# Side-chain edits in a nanobody against streptococcal ComR

Target, from the Streptococcus ComR tetratricopeptide domain-containing protein: MLKPINHQIIEESTNYQHKLVVYVFEAKYYLEVENDKEKVEELYEKAIAFAKMLNDDILVKYLKMEKENDLARF

Starting binder, a 122-residue nanobody (VHH): QVQLVESGGGSVQPGGSLRLSCVVSGYVSDILMEGWFRQVPGKGLEWVSGILILYGLRYYADSVKGRFTISQDNAKNTVYLQMNSLKPEDTAMYYCAALGWSEDKPSLRLYWGKGTQVTVSS

The site is a largely helical surface where the target's Val21, Val22, Val24, Phe25 and Tyr29 form a hydrophobic patch. The nanobody's CDR2 loop meets target His18, its CDR3 loop reaches target Lys28 and Tyr62, and its framework covers target Tyr29 and Val33. Residues are numbered sequentially along each chain, not by an antibody scheme.

All complexes here are models, and the binding outcomes are predicted from them rather than measured. Each candidate is made from, and compared with, the best design so far, called the incumbent.

## Leu52Phe and Ser107Met

Leu52 in CDR2 rests against target His18, Val21 and Val22, while Ser107 in CDR3 only grazes target Tyr62 and Glu66. With both replaced, predicted affinity falls sharply. The candidate cannot be placed reliably on the target. A phenyl ring may crowd the space that leucine fills, although the methionine could also be responsible.

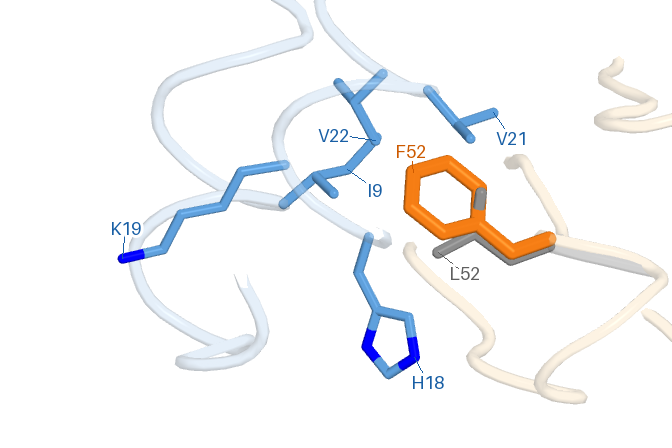
Leu52Phe near target His18, Val21 and Val22, with the old side chain in gray, the new one in orange and target residues in blue. The close-ups each come from a single predicted structure, whose polar contacts are dashed; the text follows the consensus of the predictions, so the two can differ.

## Tyr55Asp

Tyr55 in CDR2 hydrogen-bonds to target Gln17 and leans on His18. Aspartate here is predicted to boost binding, and the candidate becomes the incumbent. Asp55 stays against target His18 and now hydrogen-bonds to it instead of Gln17. A carboxylate plausibly suits this neighborhood, since histidine can donate a hydrogen bond and sometimes carries a positive charge.

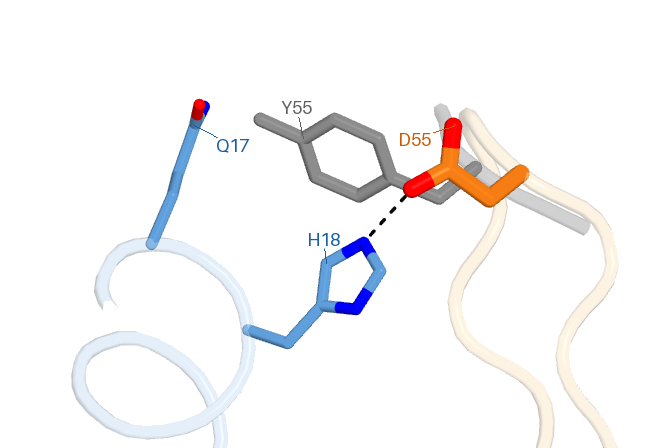
Tyr55Asp beside target Gln17 and His18.

## Leu57Pro

Proline replaces Leu57, a CDR2 residue that only brushes target His18 in the incumbent. Predicted binding is much weaker, and the edit is set aside. No dependable bound arrangement emerges. So light a contact hardly explains the loss; proline's restricted backbone may unsettle the loop in this particular sequence.

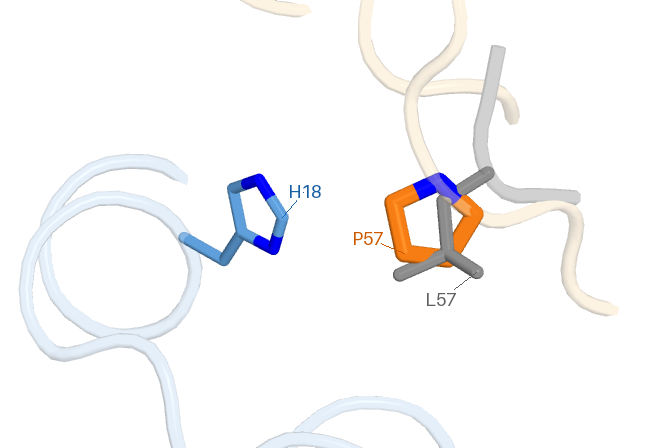
Leu57Pro next to target His18.

## Leu32Val and Tyr59Arg

Leu32 in CDR1 contacts target Val21, and Tyr59 in CDR2 lies along target Gln8, Ile9 and Glu12. Together the edits are predicted to diminish binding greatly. The modeled complex is too uncertain to show new contacts. Valine has less reach and arginine lacks an aromatic ring, so either could cost packing.

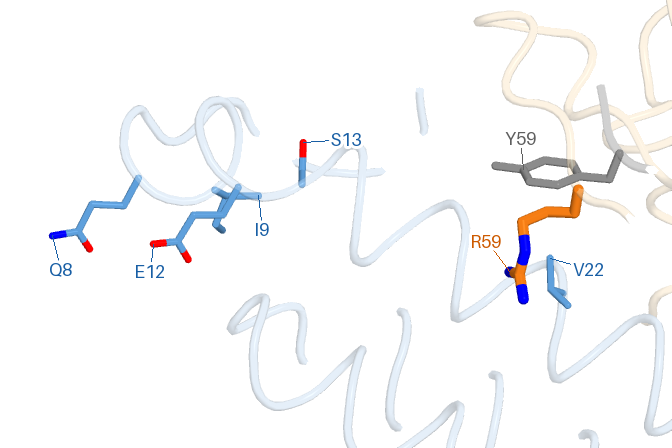
Tyr59Arg among target Gln8, Ile9, Glu12, Ser13 and Val22.

## Leu110Tyr

Leu110 in CDR3 nestles among target Phe25, Lys28 and Tyr29. With tyrosine in its place, predicted affinity falls steeply, and the nanobody has no well-defined position on the target. The likely reading of this single edit is that the space accommodates a branched aliphatic side chain better than a longer, rigid ring with a polar tip.

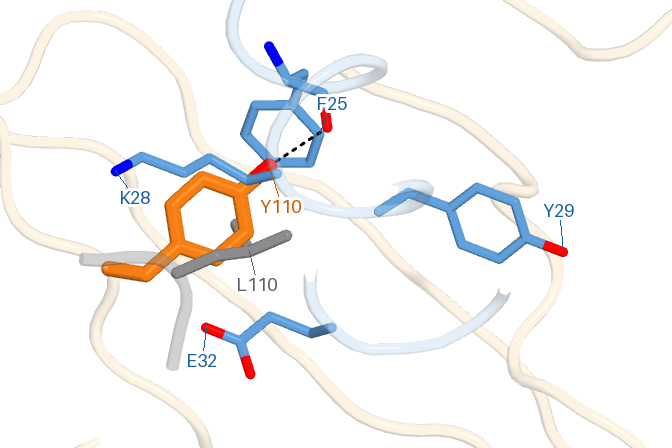
Leu110Tyr with target Phe25, Lys28, Tyr29 and Glu32.

## Pro106Phe and Ser107Arg

These CDR3 neighbors make only glancing contact, Pro106 with target Tyr62 and Ser107 with target Tyr62 and Glu66. Predicted affinity rises, and both edits are carried forward. Arg107 forms salt bridges with target Glu66 and Asp70 and lies against Glu66 and Asn69, despite the nearby positive charge of target Lys28. Phe106 merely skims target Tyr62, Met65 and Glu66. Charge pairing is an attractive explanation, but the candidate does not separate the two edits.

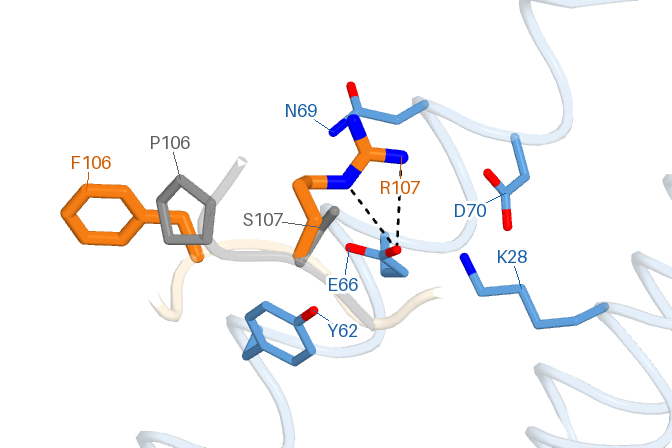
Ser107Arg and Pro106Phe with target Lys28, Tyr62, Glu66, Asn69 and Asp70.

## Asp30Leu and Glu103Leu

Neither Asp30 in CDR1 nor Glu103 in CDR3 touches the target consistently. Changing both to leucine is predicted to diminish binding. The leucines find no stable partner either, and although binder Leu108 gains a backbone hydrogen bond to target Glu66, the contacts do not explain the decline. The incumbent keeps its acidic residues.

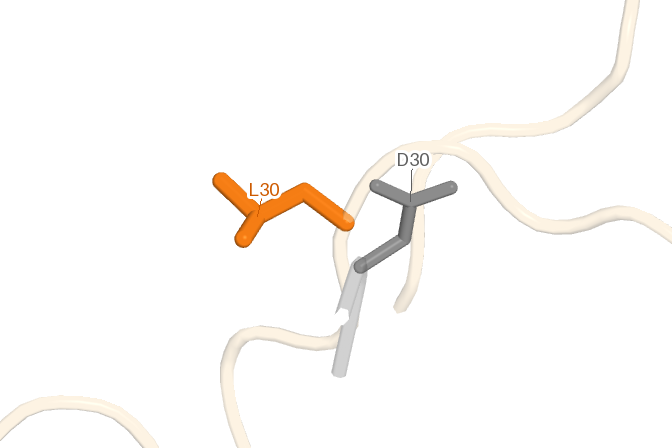
Asp30Leu, with no target residue close enough to be drawn.

## Leu52Met and Ala98Phe

Binder Leu52 sits on target His18, Val21 and Val22, whereas Ala98 in CDR3 has no persistent contact. Predicted binding is weaker for this pair. Met52 loses target Val22, and Phe98 scarcely reaches target Phe25. Packing also disappears between binder Phe37, Leu45 and Asp55 and target Tyr29, Val33 and His18, respectively. Such scattered losses suggest that one or both edits shift how the whole nanobody sits.

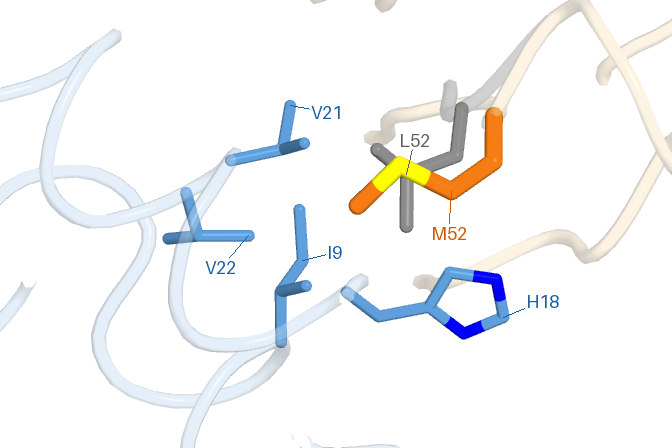
Leu52Met near target Ile9, His18, Val21 and Val22.

## Phe106Leu and Leu108Val

Binder Phe106 lightly touches target Tyr62, Met65 and Glu66. Binder Leu108 rests on target Tyr62 and makes backbone hydrogen bonds to it and to Lys28. Predicted affinity is essentially unchanged, so the incumbent stays. Val108 preserves the leucine's contacts, as might be expected where the main chain does the bonding, and Leu106 remains peripheral. Elsewhere, binder Arg107 approaches the like-charged target Arg73, and binder Leu32 leaves target Val21.

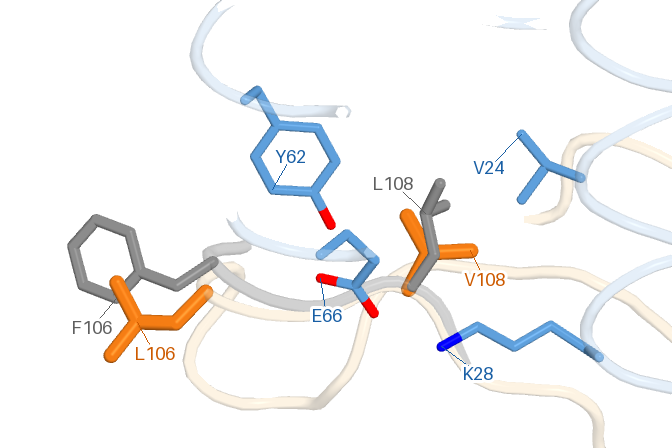
Leu108Val and Phe106Leu with target Val24, Lys28, Tyr62 and Glu66.

## Phe106Thr and Arg107Asn

This candidate replaces the binder's lightly engaged Phe106 along with Arg107, the salt-bridge partner of target Glu66 and Asp70. Predicted affinity falls. Thr106 just reaches target Tyr62 and Met65, and Asn107 has only faint contact with target Tyr62 and Glu66. A short, neutral amide cannot maintain the salt bridges, which may account for the loss, though the threonine's share is unknown.

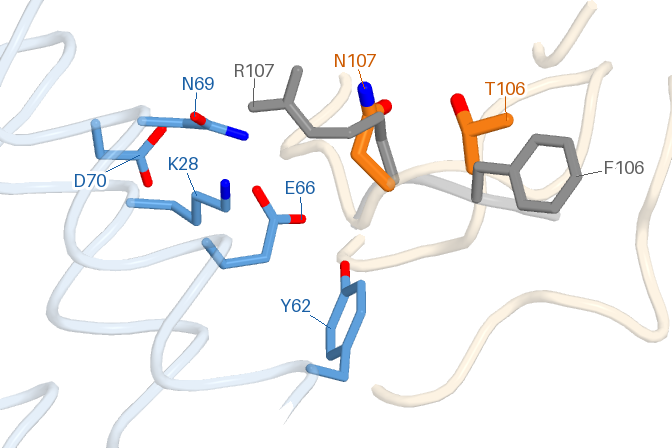
Arg107Asn and Phe106Thr with target Lys28, Tyr62, Glu66, Asn69 and Asp70.

## Asp55Asn

Binder Asp55 lies against target His18 and hydrogen-bonds to it. Asparagine, similar in shape but uncharged, is predicted to diminish binding. Asn55 retains both the packing and the hydrogen bond, so the difference probably lies in the negative charge itself.

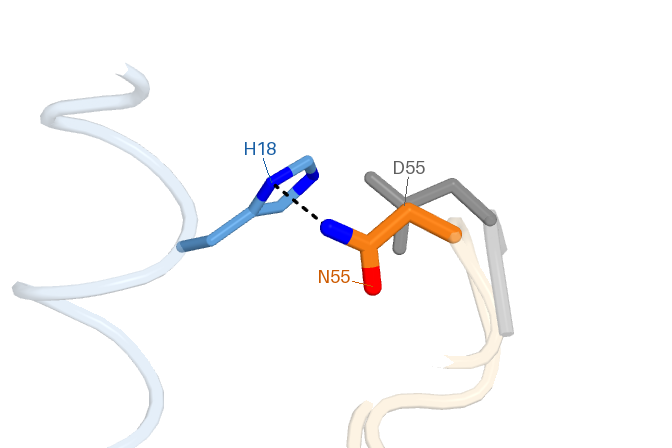
Asp55Asn beside target His18.

## Leu99Phe and Phe106Tyr

In CDR3, Leu99 presses on target Val24 and Phe25, while Phe106 skirts target Tyr62, Met65 and Glu66. The candidate's predicted binding is far weaker, with no trustworthy model of its contacts. A ring at position 99 may fit poorly against the hydrophobic patch, but the added hydroxyl at 106 cannot be ruled out as the cause.

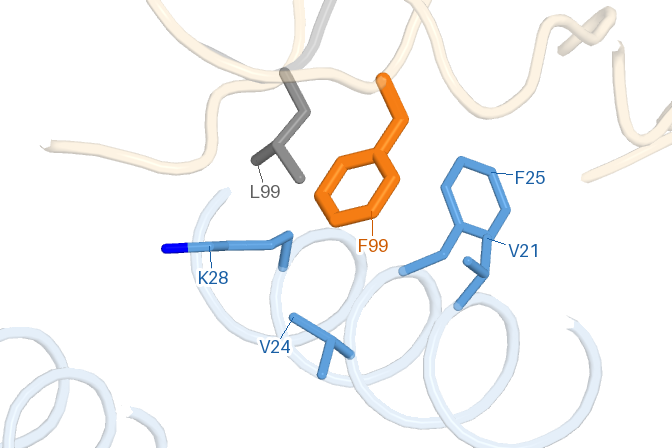
Leu99Phe facing target Val21, Val24, Phe25 and Lys28.

## Gly35Thr and Leu57Pro

Gly35 in CDR1 hardly reaches target Phe25, and binder Leu57 now rests on target His18. Predicted binding is stronger, making this candidate the incumbent. Thr35 packs against target Phe25, while Pro57 maintains the His18 contact. Binder Leu108 gains a backbone hydrogen bond to target Glu66, and binder Leu32 loses target Val21.

Threonine may fill a gap left by glycine, although its contribution is not isolated. The same proline fared very poorly before Thr35, Phe106 and Arg107 were present, so its effect appears to depend on the surrounding sequence.

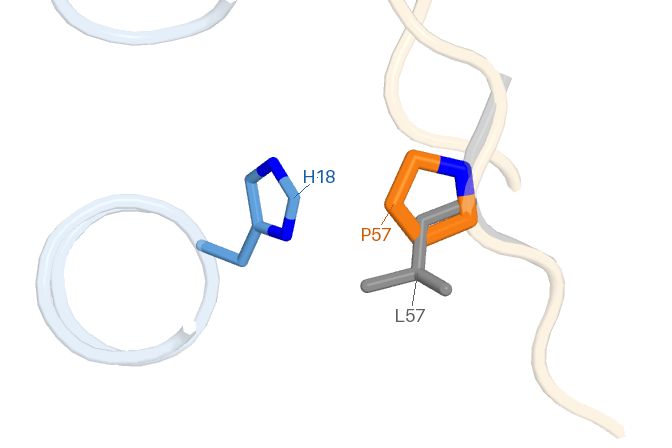
Leu57Pro alongside target His18.

## Leu52Ile and Gly100Ala

In the incumbent, Leu52 contacts target His18 and Val21, and Gly100 in CDR3 has no regular partner. The edits leave predicted affinity about level and are not adopted. Ile52 retains only target His18, Ala100 makes no lasting contact, and binder Leu108 loses its backbone bond to target Glu66. That bond and the Val21 contact thus seem dispensable here.

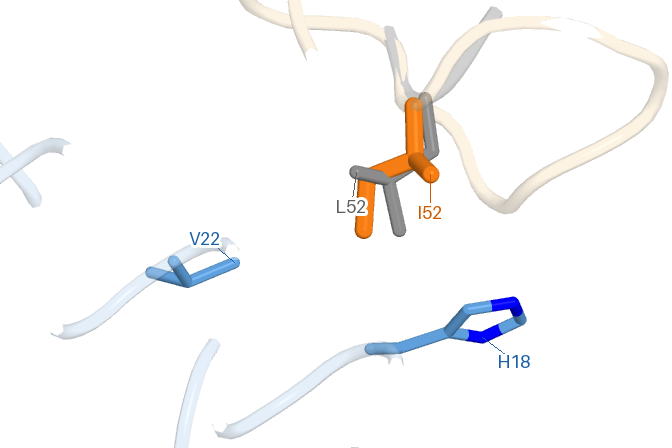
Leu52Ile near target His18 and Val22.

## Pro57Leu and Arg107Trp

Binder Pro57 sits against target His18, and binder Arg107 pairs with target Glu66 and Asp70. Replacing both is predicted to diminish binding severely. Leu57 still meets His18, and Trp107 spreads over target Met65, Glu66 and Asn69 without forming salt bridges. Bulk appears to be a poor substitute for positive charge at this acidic patch, though removing the proline may contribute too.

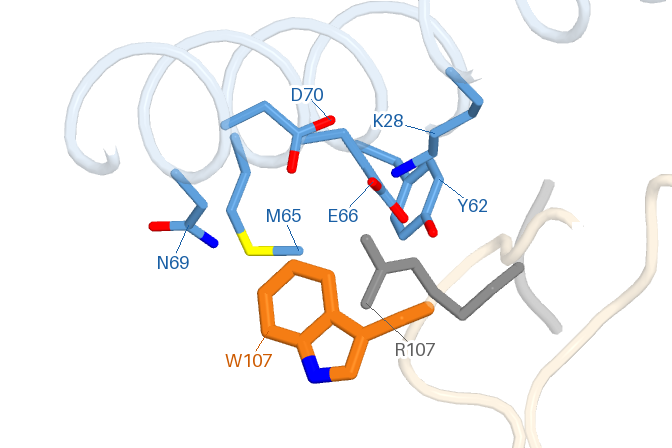
Arg107Trp with target Lys28, Tyr62, Met65, Glu66, Asn69 and Asp70.

## Asp55Glu

This edit adds a methylene group to binder Asp55, which touches and hydrogen-bonds to target His18. Predicted binding holds about steady, and aspartate is retained. Glu55 has no consistent target contact. Since asparagine keeps the contacts but loses predicted affinity, while glutamate does the reverse, negative charge seems to matter more than the particular hydrogen bond.

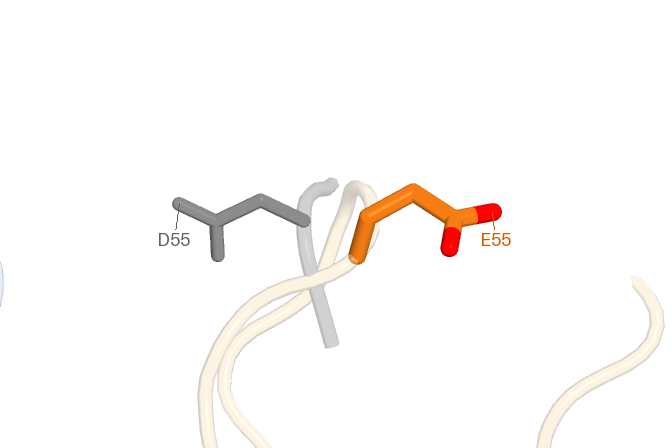
Asp55Glu, with no target residue near enough to appear.

## Leu99Ile and Phe106Tyr

Binder Leu99 lies on target Val24 and Phe25, and binder Phe106 now makes a backbone hydrogen bond to target Tyr62. Predicted affinity falls a long way, and the candidate's placement is unresolved. Isoleucine branches closer to the backbone and may disturb the packing. However, both candidates that alter Leu99 also carry Phe106Tyr, so the tyrosine could equally explain both results.

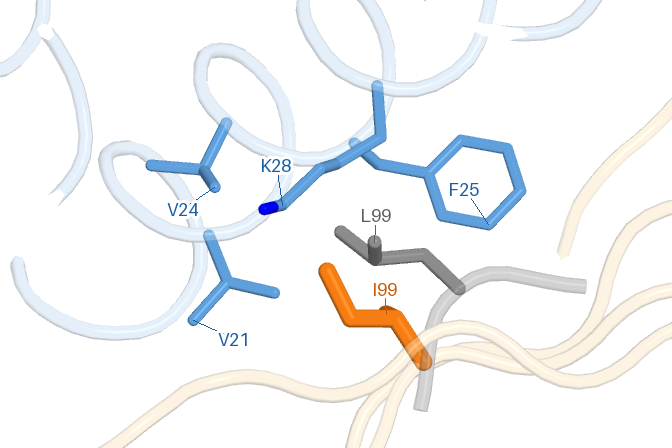
Leu99Ile facing target Val21, Val24, Phe25 and Lys28.

## The final design: Gly35Thr, Tyr55Asp, Leu57Pro, Pro106Phe and Ser107Arg

The best design overall is the incumbent established by Gly35Thr and Leu57Pro. Its predicted binding is far stronger than that of the starting nanobody, and its interface is modeled with moderate confidence.

Final sequence: QVQLVESGGGSVQPGGSLRLSCVVSGYVSDILMETWFRQVPGKGLEWVSGILILDGPRYYADSVKGRFTISQDNAKNTVYLQMNSLKPEDTAMYYCAALGWSEDKFRLRLYWGKGTQVTVSS

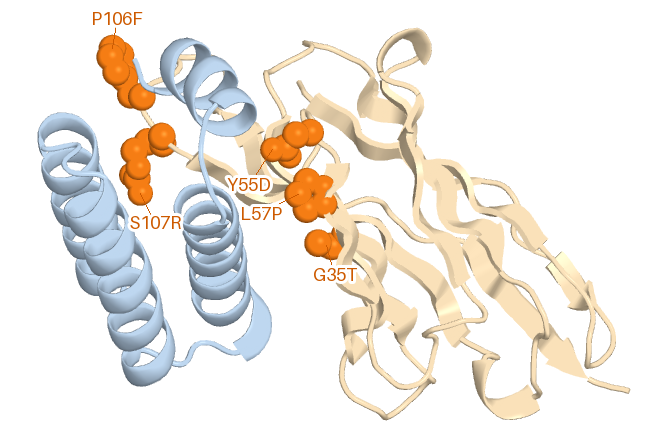
The whole final complex, with the target in pale blue, the binder in pale orange and side chains that differ from the start as orange spheres.

## What the predictions favor against this target

The predictions favor a closely fitted hydrophobic center. Binder Met33, Thr35, Phe37, Leu99 and Leu110 surround target Phe25, and framework Leu45 and Trp112 extend the contact toward target Val33. Leucine is preferred to tyrosine at binder position 110. Position 52 suits leucine and appears to tolerate isoleucine, while position 108, which hydrogen-bonds through its backbone, accepts leucine or valine.

On the flanks, the predictions favor charge: an acidic side chain at binder position 55, near target His18, and arginine at 107, facing target Glu66 and Asp70. The evidence for arginine comes only from paired edits. Likewise, binder Pro57 is favored only in the company of Thr35 and the edited CDR3.

The models argue against neutralizing position 55 or introducing tyrosine at 110. Less certainly, because the edits come in pairs, they disfavor removing the charge at 107, placing aromatic rings at 52 or 98, altering Leu99 alongside Phe106Tyr, combining Leu32Val with Tyr59Arg, and exchanging the binder's Asp30 and Glu103 for leucines.